# Substitutions in a nanobody against a PqqD family protein

The target is a PqqD family protein from the Bacillus cereus group.

Target sequence: MIILYRINENVISTEVDGNTVLLDTKKSLYFSLDSLGKEIWTYLIEGKDIEQIRDQIYQSYEVDFDTVSKDVQSFCQALDSNGLIIREK

Starting nanobody binder, numbered sequentially along its chain: EVQLVESGGGLVQPGGSLRLSCTASGMDFSDDPMGWYRQAPGNQRELAATILSAHLLAYADSVKGRFTISRDKNTVYLQMNSLKPEDTAVYYCHLYVRTRSGKELNYWGQGTQVTVSS

In silico complex, binder last:
Amino acid sequence: MIILYRINENVISTEVDGNTVLLDTKKSLYFSLDSLGKEIWTYLIEGKDIEQIRDQIYQSYEVDFDTVSKDVQSFCQALDSNGLIIREK
Amino acid sequence: EVQLVESGGGLVQPGGSLRLSCTASGMDFSDDPMGWYRQAPGNQRELAATILSAHLLAYADSVKGRFTISRDKNTVYLQMNSLKPEDTAVYYCHLYVRTRSGKELNYWGQGTQVTVSS
């Protein structure tokens, strides 16, 4: 099963003191990402699906697979629930 | 039974600082979103800051750069700096739980008053 997202076109990203900040131009909220969140966000921009993102992070860090899988899934679900990404499938 | 216990509110002068804390009891909620909403007199309750996941935080534009949310397991903290009179509100701790069956549960604290006044 492939879970693919695209970035909501109303979202602007910027850097503030080493953190990535996301702004929805239609909302009065901003979202702050840590370094791993920024990496996941970058892969989403590149068009990677959830499994590709999980595998890329798993290969890049010494972290157990279940933790990576949960973190990637939770992060993307939070973005989706807040309208920052849109599920394609 | 889930209970949220808030502390740290009070009266402070403009430009001052306060730190709110909230502890959720009952179970391990380390992976569940927790945060703070606020309600000023005559207004609807609005999000101030929340931890949506381990790597994603959300803030209202009105608190940008002044409020910092953090978490240690079941305890969430809100550091409020450079406070303004418009930050005067009751601040409510919020916990969101999605059960395995997909049910969405929202828990609220009793609220703690923050008053910013000369």
């Amino acid at each position: 099963m492939i879970i693919l997202y695209r970035i909501n076109e109303n979202v602007i990203s910027t850097e503030v003191d080493g953190n990535t900040v996301l702004l929805d131009t239609k909302k009065s909220l901003y979202f702050s990402l840590d370094s791993l969140g920024k990496e996941i966000w970058t892969y989403l921009i590149e068009g990677k699906d959830i499994e590709q993102i999980r595998d890329q992070i798993y290969q890049s860090y010494e972290v157990d697979f279940d933790t990576v899988s949960k973190d990637v899934q939770s992060f993307c679900q939070a973005l989706d629930s807040n309208g920052l990404i849109i599920r394609e499938k | 039974e889930v209970q949220l216990v808030e502390s740290g509110g009070g009266l402070v002068q403009p430009g001052g600082s306060l730190r709110l804390s909230c502890t959720a009891s009952g179970m391990d909620f380390s992976d569940d979103p927790m945060g703070w909403y606020r309600q000023a007199p005559g207004n609807q309750r609005e999000l101030a800051a929340t931890i949506l996941s381990a790597h994603l935080l959300a803030y209202a534009d009105s608190v940008k750069g002044r409020f910092t949310i953090s978490r240690d397991k079941n305890t969430v903290y809100l550091q409020m700096n450079s406070l303004k009179p418009e930050d005067t509100a009751v601040y409510y701790c919020h916990l969101y739980v999605r059960t395995r069956s997909g049910k969405e549960l929202n828990y609220w604290g009793q609220g703690t008053q923050v008053t910013v006044s000369s």

All structures and effects on binding here are computed estimates, untested by experiment.

## 1. Candidate S53H

Q: The starting design is our first baseline. Its S53, in CDR2, only grazes the target's helical residues S74 and F75. Does S53H affect binding?

A: It seems to: predicted binding improves, and S53H enters the baseline. H53 hydrogen-bonds to target S74 and the backbone of F75, and packs against both and A78. Histidine's polar ring probably supplies reach and hydrogen bonding that serine cannot offer here. Elsewhere, binder L56 trades target L33 for L84, and binder D31 loses its salt bridge to target K70.

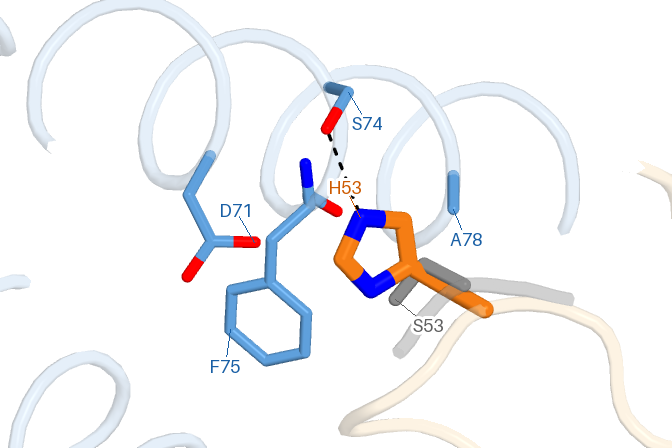
S53H beside target D71, S74, F75 and A78, with the old side chain gray, the new one orange and target residues blue. Here and below, any dashes link polar atoms that lie close in one sampled model; the text counts only contacts that most of the models share.

## 2. Candidate L56S

Q: Binder L56, in CDR2, sits against target F31, F75, A78, L79 and L84. Where does L56S belong: stronger binder, weaker binder or no change?

A: Much weaker, by prediction, so L56 stays. The candidate has no reliable modeled pose from which to read contacts. Small, polar serine probably leaves this hydrophobic pocket between the target's strand and helix unfilled.

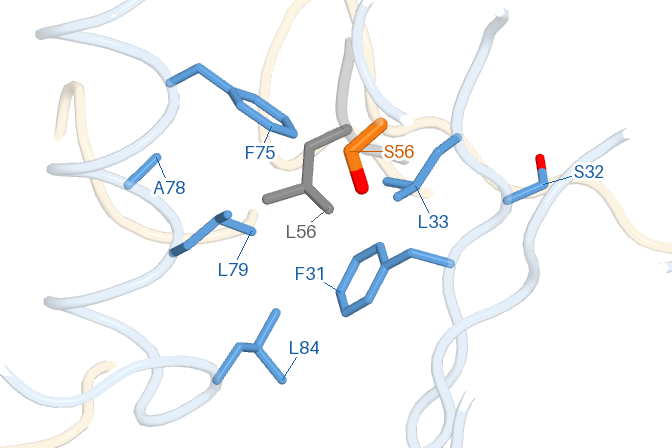
L56S with target F31, L33, F75, A78, L79 and L84.

## 3. Candidate L56R

Q: Could L56R, which puts a long side chain among the same nonpolar target residues, boost affinity?

A: No, it is predicted to reduce binding sharply, and the baseline stands. Again no dependable pose emerges. Arginine is likely too long for the pocket, and burying its charge among hydrocarbon groups would be costly.

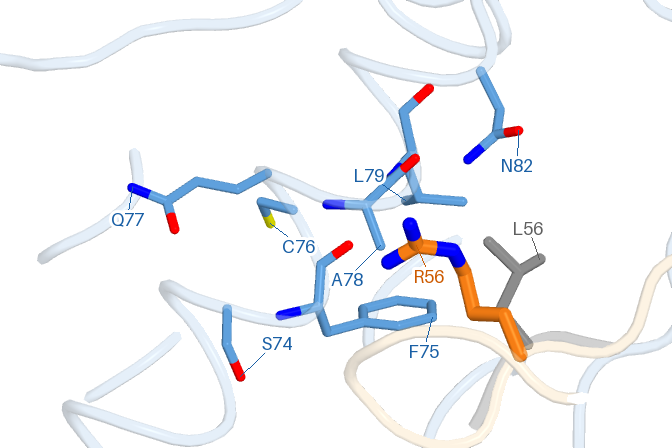
L56R overlaid on the baseline pose, near target S74, F75, A78, L79 and N82.

## 4. Candidate Y59F

Q: In the baseline, the binder's CDR2 residue Y59 makes a backbone-to-backbone hydrogen bond with Y30 on the target's strand. Could Y59F weaken the interaction?

A: Unlikely; it is predicted to strengthen it, and Y59F joins S53H in the baseline. F59 keeps the backbone bond and also packs on Y30, as the tyrosine did in the starting design. Removing the hydroxyl may let the ring settle more closely against its aromatic neighbor.

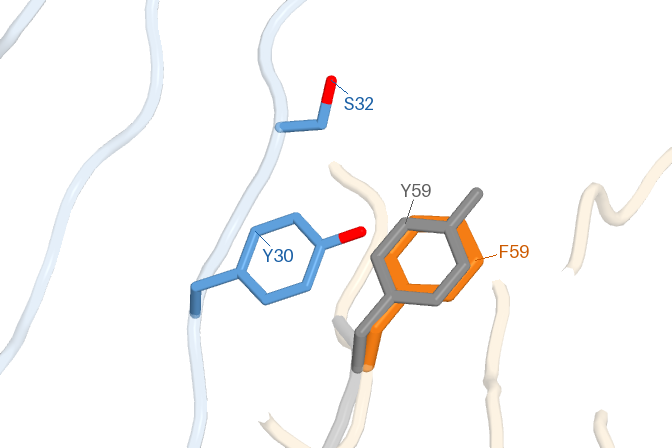
Y59F with target Y30 and S32.

## 5. Candidate L56F

Q: Binder L56 has the target's aromatic F31 and F75 among its partners. Would the L56F variant bind less well than the baseline?

A: Yes, far less well in the prediction, so leucine remains. The variant cannot be placed on the target with confidence. Hydrophobicity alone seems insufficient: a broad, rigid ring may not fit where leucine's branched tip does.

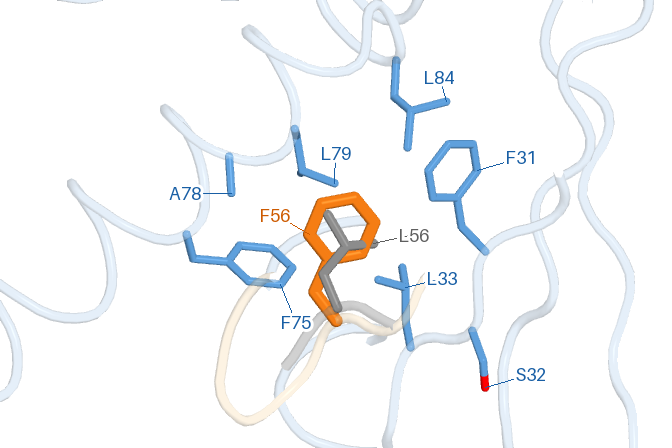
L56F with target F31, L33, F75, A78, L79 and L84.

## 6. Candidate L57N

Q: Binder L57, in CDR2, meets target S32 through a hydrogen bond between their backbones. Does L57N affect binding?

A: It seems to: predicted binding weakens, and L57 is kept. N57 preserves the backbone bond, and binder H55 even gains packing on target G37. These contacts do not explain the loss.

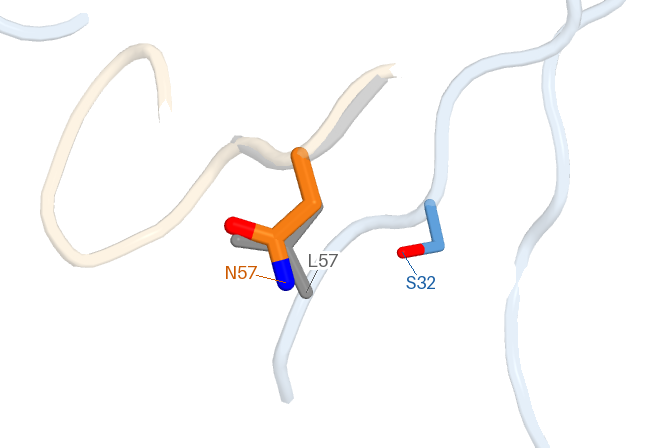
L57N with target S32.

## 7. Candidate D31G

Q: Binder D31, in CDR1, now only brushes target K70. Is D31G a stronger binder, a weaker binder or no change?

A: Essentially no change is predicted, and the baseline keeps D31. G31 has no lasting contact with the target. With the original salt bridge already gone, the aspartate probably has little left to contribute.

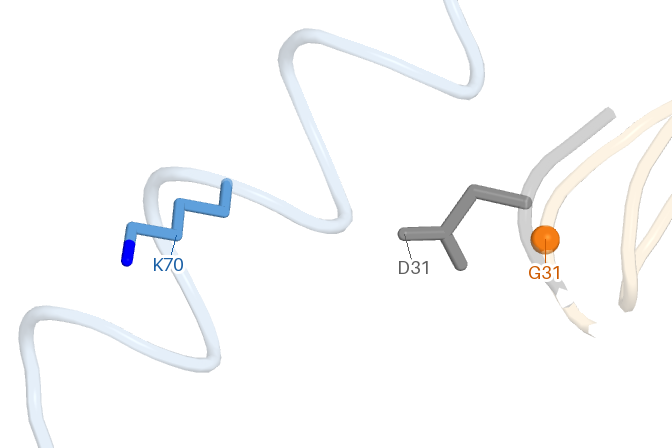
D31G with target K70.

## 8. Candidate L57A

Q: Could L57A boost affinity by trimming the binder residue whose backbone pairs with target S32?

A: No, binding is expected to fall, so the baseline is unchanged. A57 makes the same backbone bond. As with asparagine, the cause may lie within the binder, where leucine could help hold CDR2 in shape.

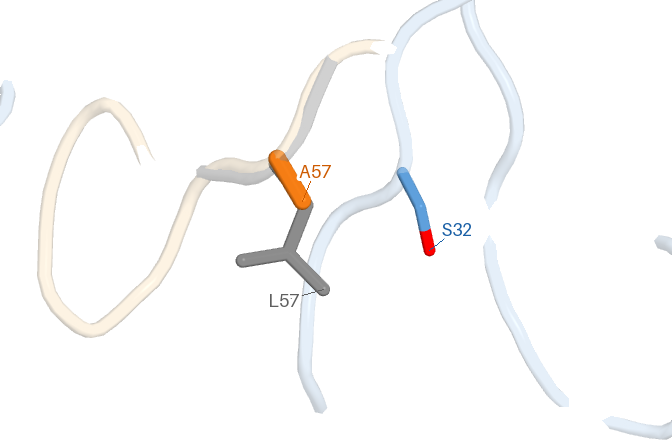
L57A with target S32.

## 9. Candidate H53W

Q: Binder H53 hydrogen-bonds to target S74 and F75 and rests against them and A78. Could H53W weaken the interaction?

A: Yes, the prediction is a large weakening, and H53 stays. No trustworthy pose is found. Tryptophan can donate a hydrogen bond, but its double ring is probably too bulky to take histidine's place against the helix.

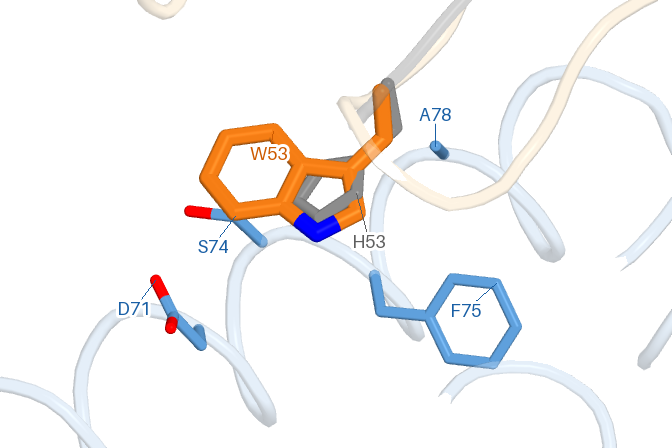
H53W with target D71, S74, F75 and A78.

## 10. Candidate L56V

Q: L56V shortens the binder side chain that touches target F31, F75, A78, L79 and L84 by one carbon. Would this variant bind less well than the baseline?

A: Yes, much less well by prediction, and it is set aside. V56 keeps F31, F75 and L79 and picks up L33, but loses A78 and L84. Binder H55 also stops packing on target D71. Together with serine, arginine and phenylalanine, valine suggests that the pocket needs leucine's particular length and shape.

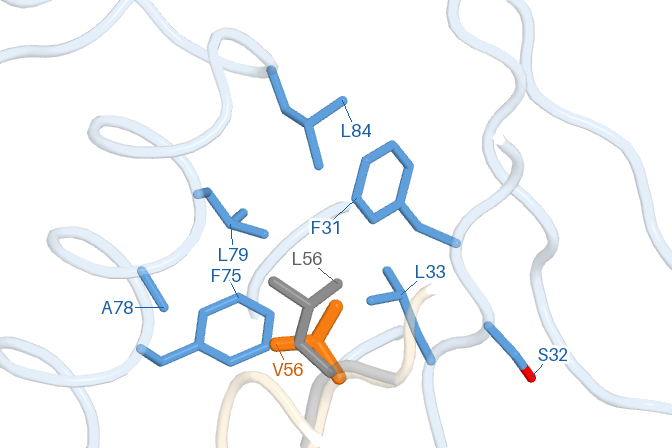
L56V with target F31, L33, F75, A78, L79 and L84.

## 11. Candidate F59R

Q: Binder F59 both packs on target Y30 and bonds to its backbone. Does F59R affect binding?

A: It seems to: predicted binding weakens greatly, so F59 remains. R59 holds the backbone bond but loses the packing. Arginine can stack on aromatic rings in other settings, but here its flexible, charged side chain appears a poor replacement for phenylalanine.

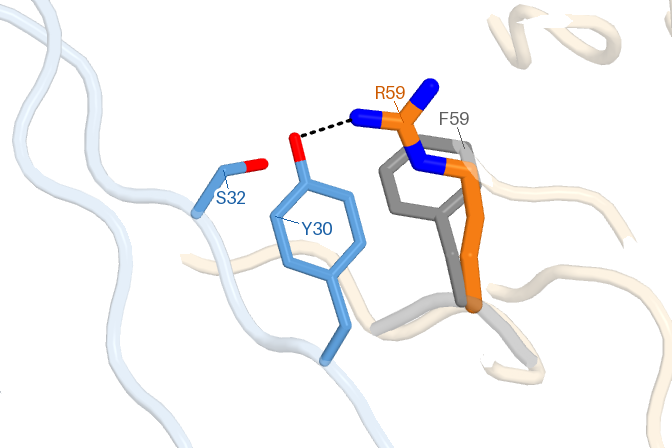
F59R with target Y30 and S32.

## 12. Candidate H53L

Q: Binder H53 combines hydrogen bonds and packing along target S74, F75 and A78. Which is H53L: stronger binder, weaker binder or no change?

A: A far weaker binder in the prediction, and histidine is retained. The pose is too uncertain to interpret. Leucine's side chain cannot hydrogen-bond, and the results with serine and tryptophan suggest that this site favors polarity and a compact ring together.

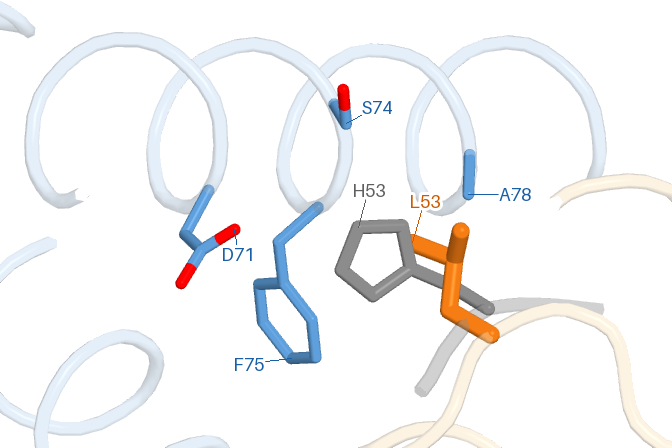
H53L with target D71, S74, F75 and A78.

## 13. Candidate L52V

Q: Binder L52, in CDR2, lies against F31 on the target's strand and N82 on its helix. Could L52V boost affinity?

A: No, it is predicted to reduce binding, and L52 stays. V52 loses F31 and only skims target A78 and N82. Valine is probably too short to span the two surfaces.

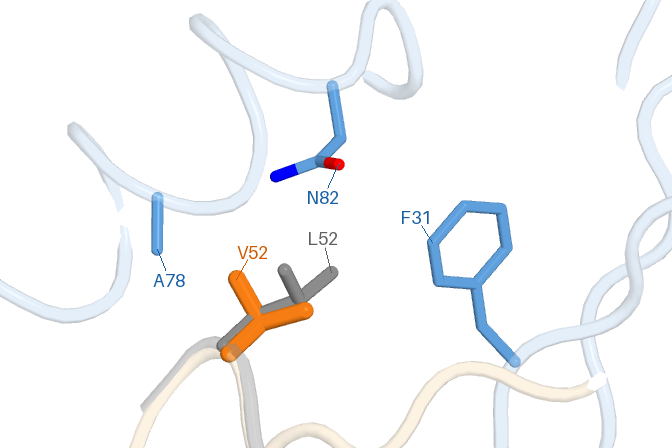
L52V with target F31, A78 and N82.

## 14. Candidate F59I

Q: F59I replaces the binder ring lying against target Y30 with a branched aliphatic group. Could it weaken the interaction?

A: Yes, a weaker interaction is predicted, though less severely than with arginine, and F59 is kept. I59 retains the backbone bond without the packing. Binder D61 now touches Y30, apparently without making up the difference. Phenylalanine's flat, nonpolar face seems the better match.

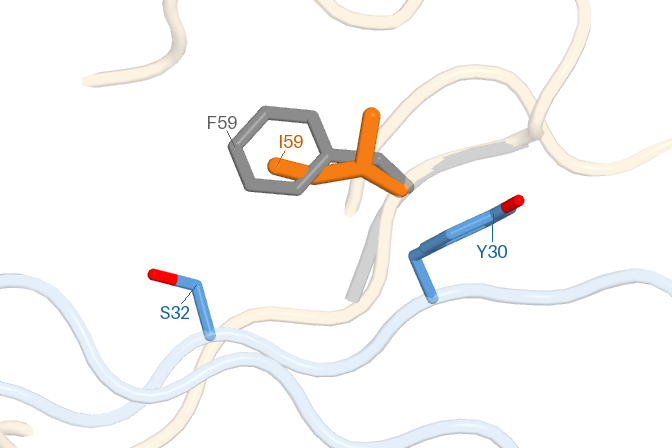
F59I with target Y30 and S32.

## 15. Candidate L52A

Q: L52A leaves only a methyl group where binder L52 touches target F31 and N82. Would this variant bind less well than the baseline?

A: Yes, less well by prediction, so the baseline holds. A52 makes only glancing contact with target A78 and N82, and binder H55 loses its packing on target D71. Both shorter residues give up F31, which suggests that reach matters at position 52.

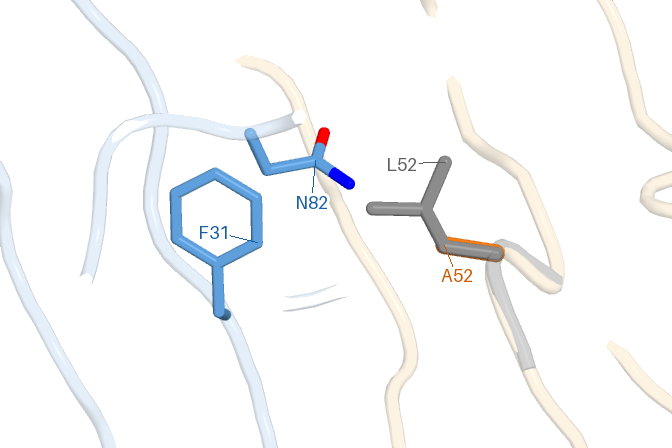
L52A with target F31 and N82.

## 16. Candidate L57Y

Q: Binder L57 still engages target S32 through the backbone. Does L57Y, with its larger side chain, affect binding?

A: It seems to: modeled binding weakens, and leucine stays. The backbone bond survives once more. Polar, small and aromatic replacements all fare worse, for a reason the target contacts do not reveal.

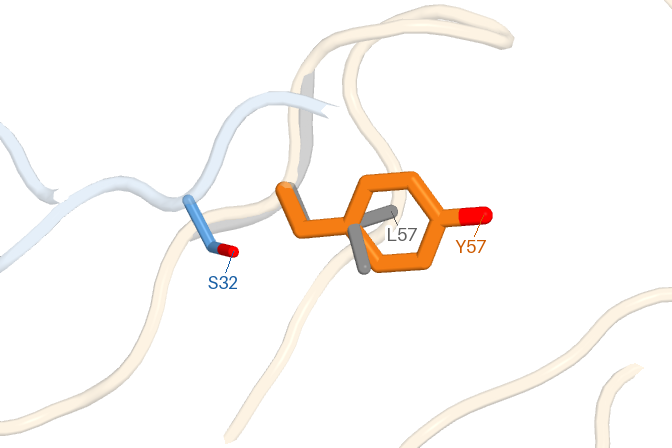
L57Y with target S32.

## 17. Candidate N106D

Q: Binder N106, in CDR3, has no persistent contact with the target. Where does N106D belong: stronger binder, weaker binder or no change?

A: Stronger binder, by prediction, and N106D joins S53H and Y59F in the baseline. D106 makes no persistent contact either, so the interface offers no explanation. The added negative charge might act indirectly, perhaps on the conformation of CDR3.

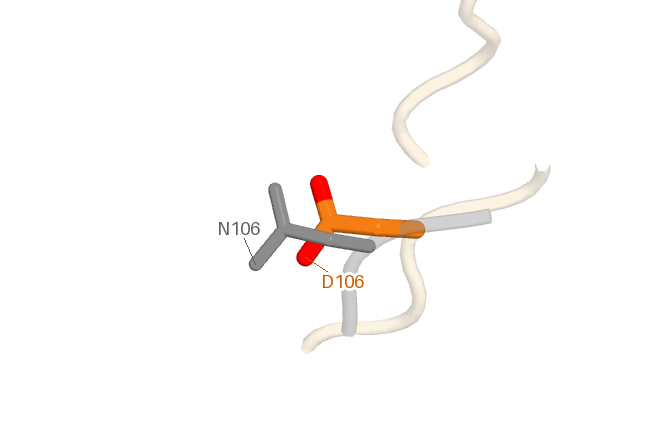
N106D, with no target residue close enough to be drawn.

## 18. Candidate A58G

Q: Binder A58, in CDR2, sets its methyl group against target F31. Could A58G boost affinity?

A: No, it is predicted to lower it, and A58 remains. G58 hardly reaches target Y30 and F31, and the binder's framework L47 loses its packing on target L29. Glycine removes a small hydrophobic contact and may also loosen the backbone that pairs with the target's strand.

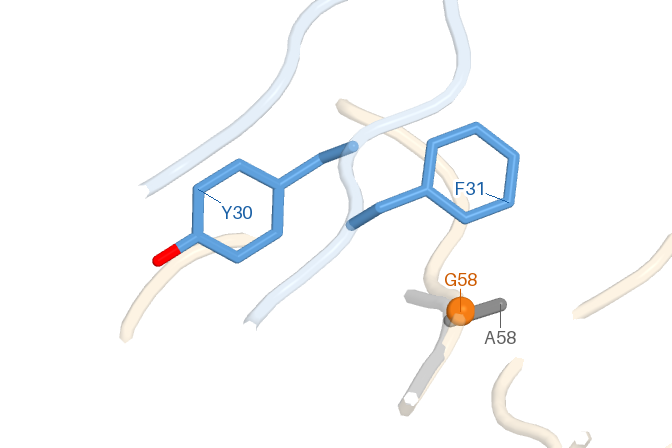
A58G with target Y30 and F31.

## What the predictions favor against this target

The best design carries S53H+Y59F+N106D. It has a confidently modeled interface and is predicted to bind far better than the starting design.

Final sequence: EVQLVESGGGLVQPGGSLRLSCTASGMDFSDDPMGWYRQAPGNQRELAATILHAHLLAFADSVKGRFTISRDKNTVYLQMNSLKPEDTAVYYCHLYVRTRSGKELDYWGQGTQVTVSS

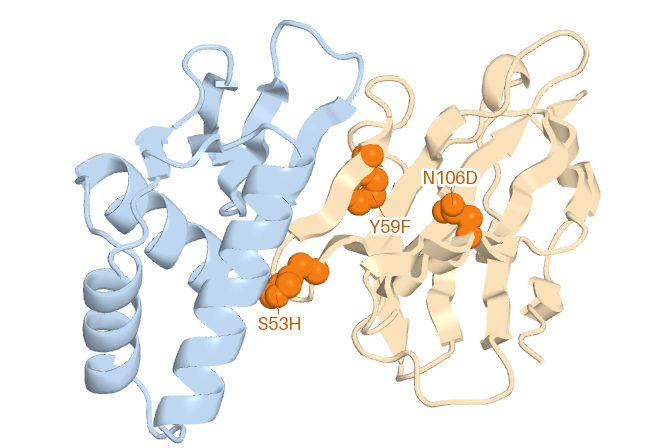
The whole final complex, with the target pale blue, the binder pale orange and the side chains that differ from the start as orange spheres.

The predictions favor an interface carried mainly by CDR2, running alongside the target's strand and reaching onto its helix. Binder H55, L57, F59 and D61 make backbone hydrogen bonds with target D34, S32, Y30 and S28, respectively. H55 also hydrogen-bonds to target D71 and packs on L36 and F75, while the binder's framework L47 and K64 rest on target L29 and Y30. No candidate tests H55, D61, L47 or K64, so their side-chain preferences remain open.

Among the residues tried, the target's pocket of F31, F75, A78, L79 and L84 favors leucine at binder position 56. The helix surface around S74 favors histidine's compact, polar ring at 53, and Y30 favors phenylalanine at 59. Target F31 is best served by leucine's reach at 52 and alanine's methyl at 58. Leucine at 57 and aspartate at 106 are also favored, for reasons the contacts leave unclear, while the side chain at 31 appears dispensable.

The largest predicted losses come from a smaller, bulkier or charged residue at binder position 56, tryptophan or leucine at 53, and arginine at 59. The predictions also argue against trimming 52 or 58, placing isoleucine at 59, or assuming that 57 is free to vary because its contact runs through the backbone.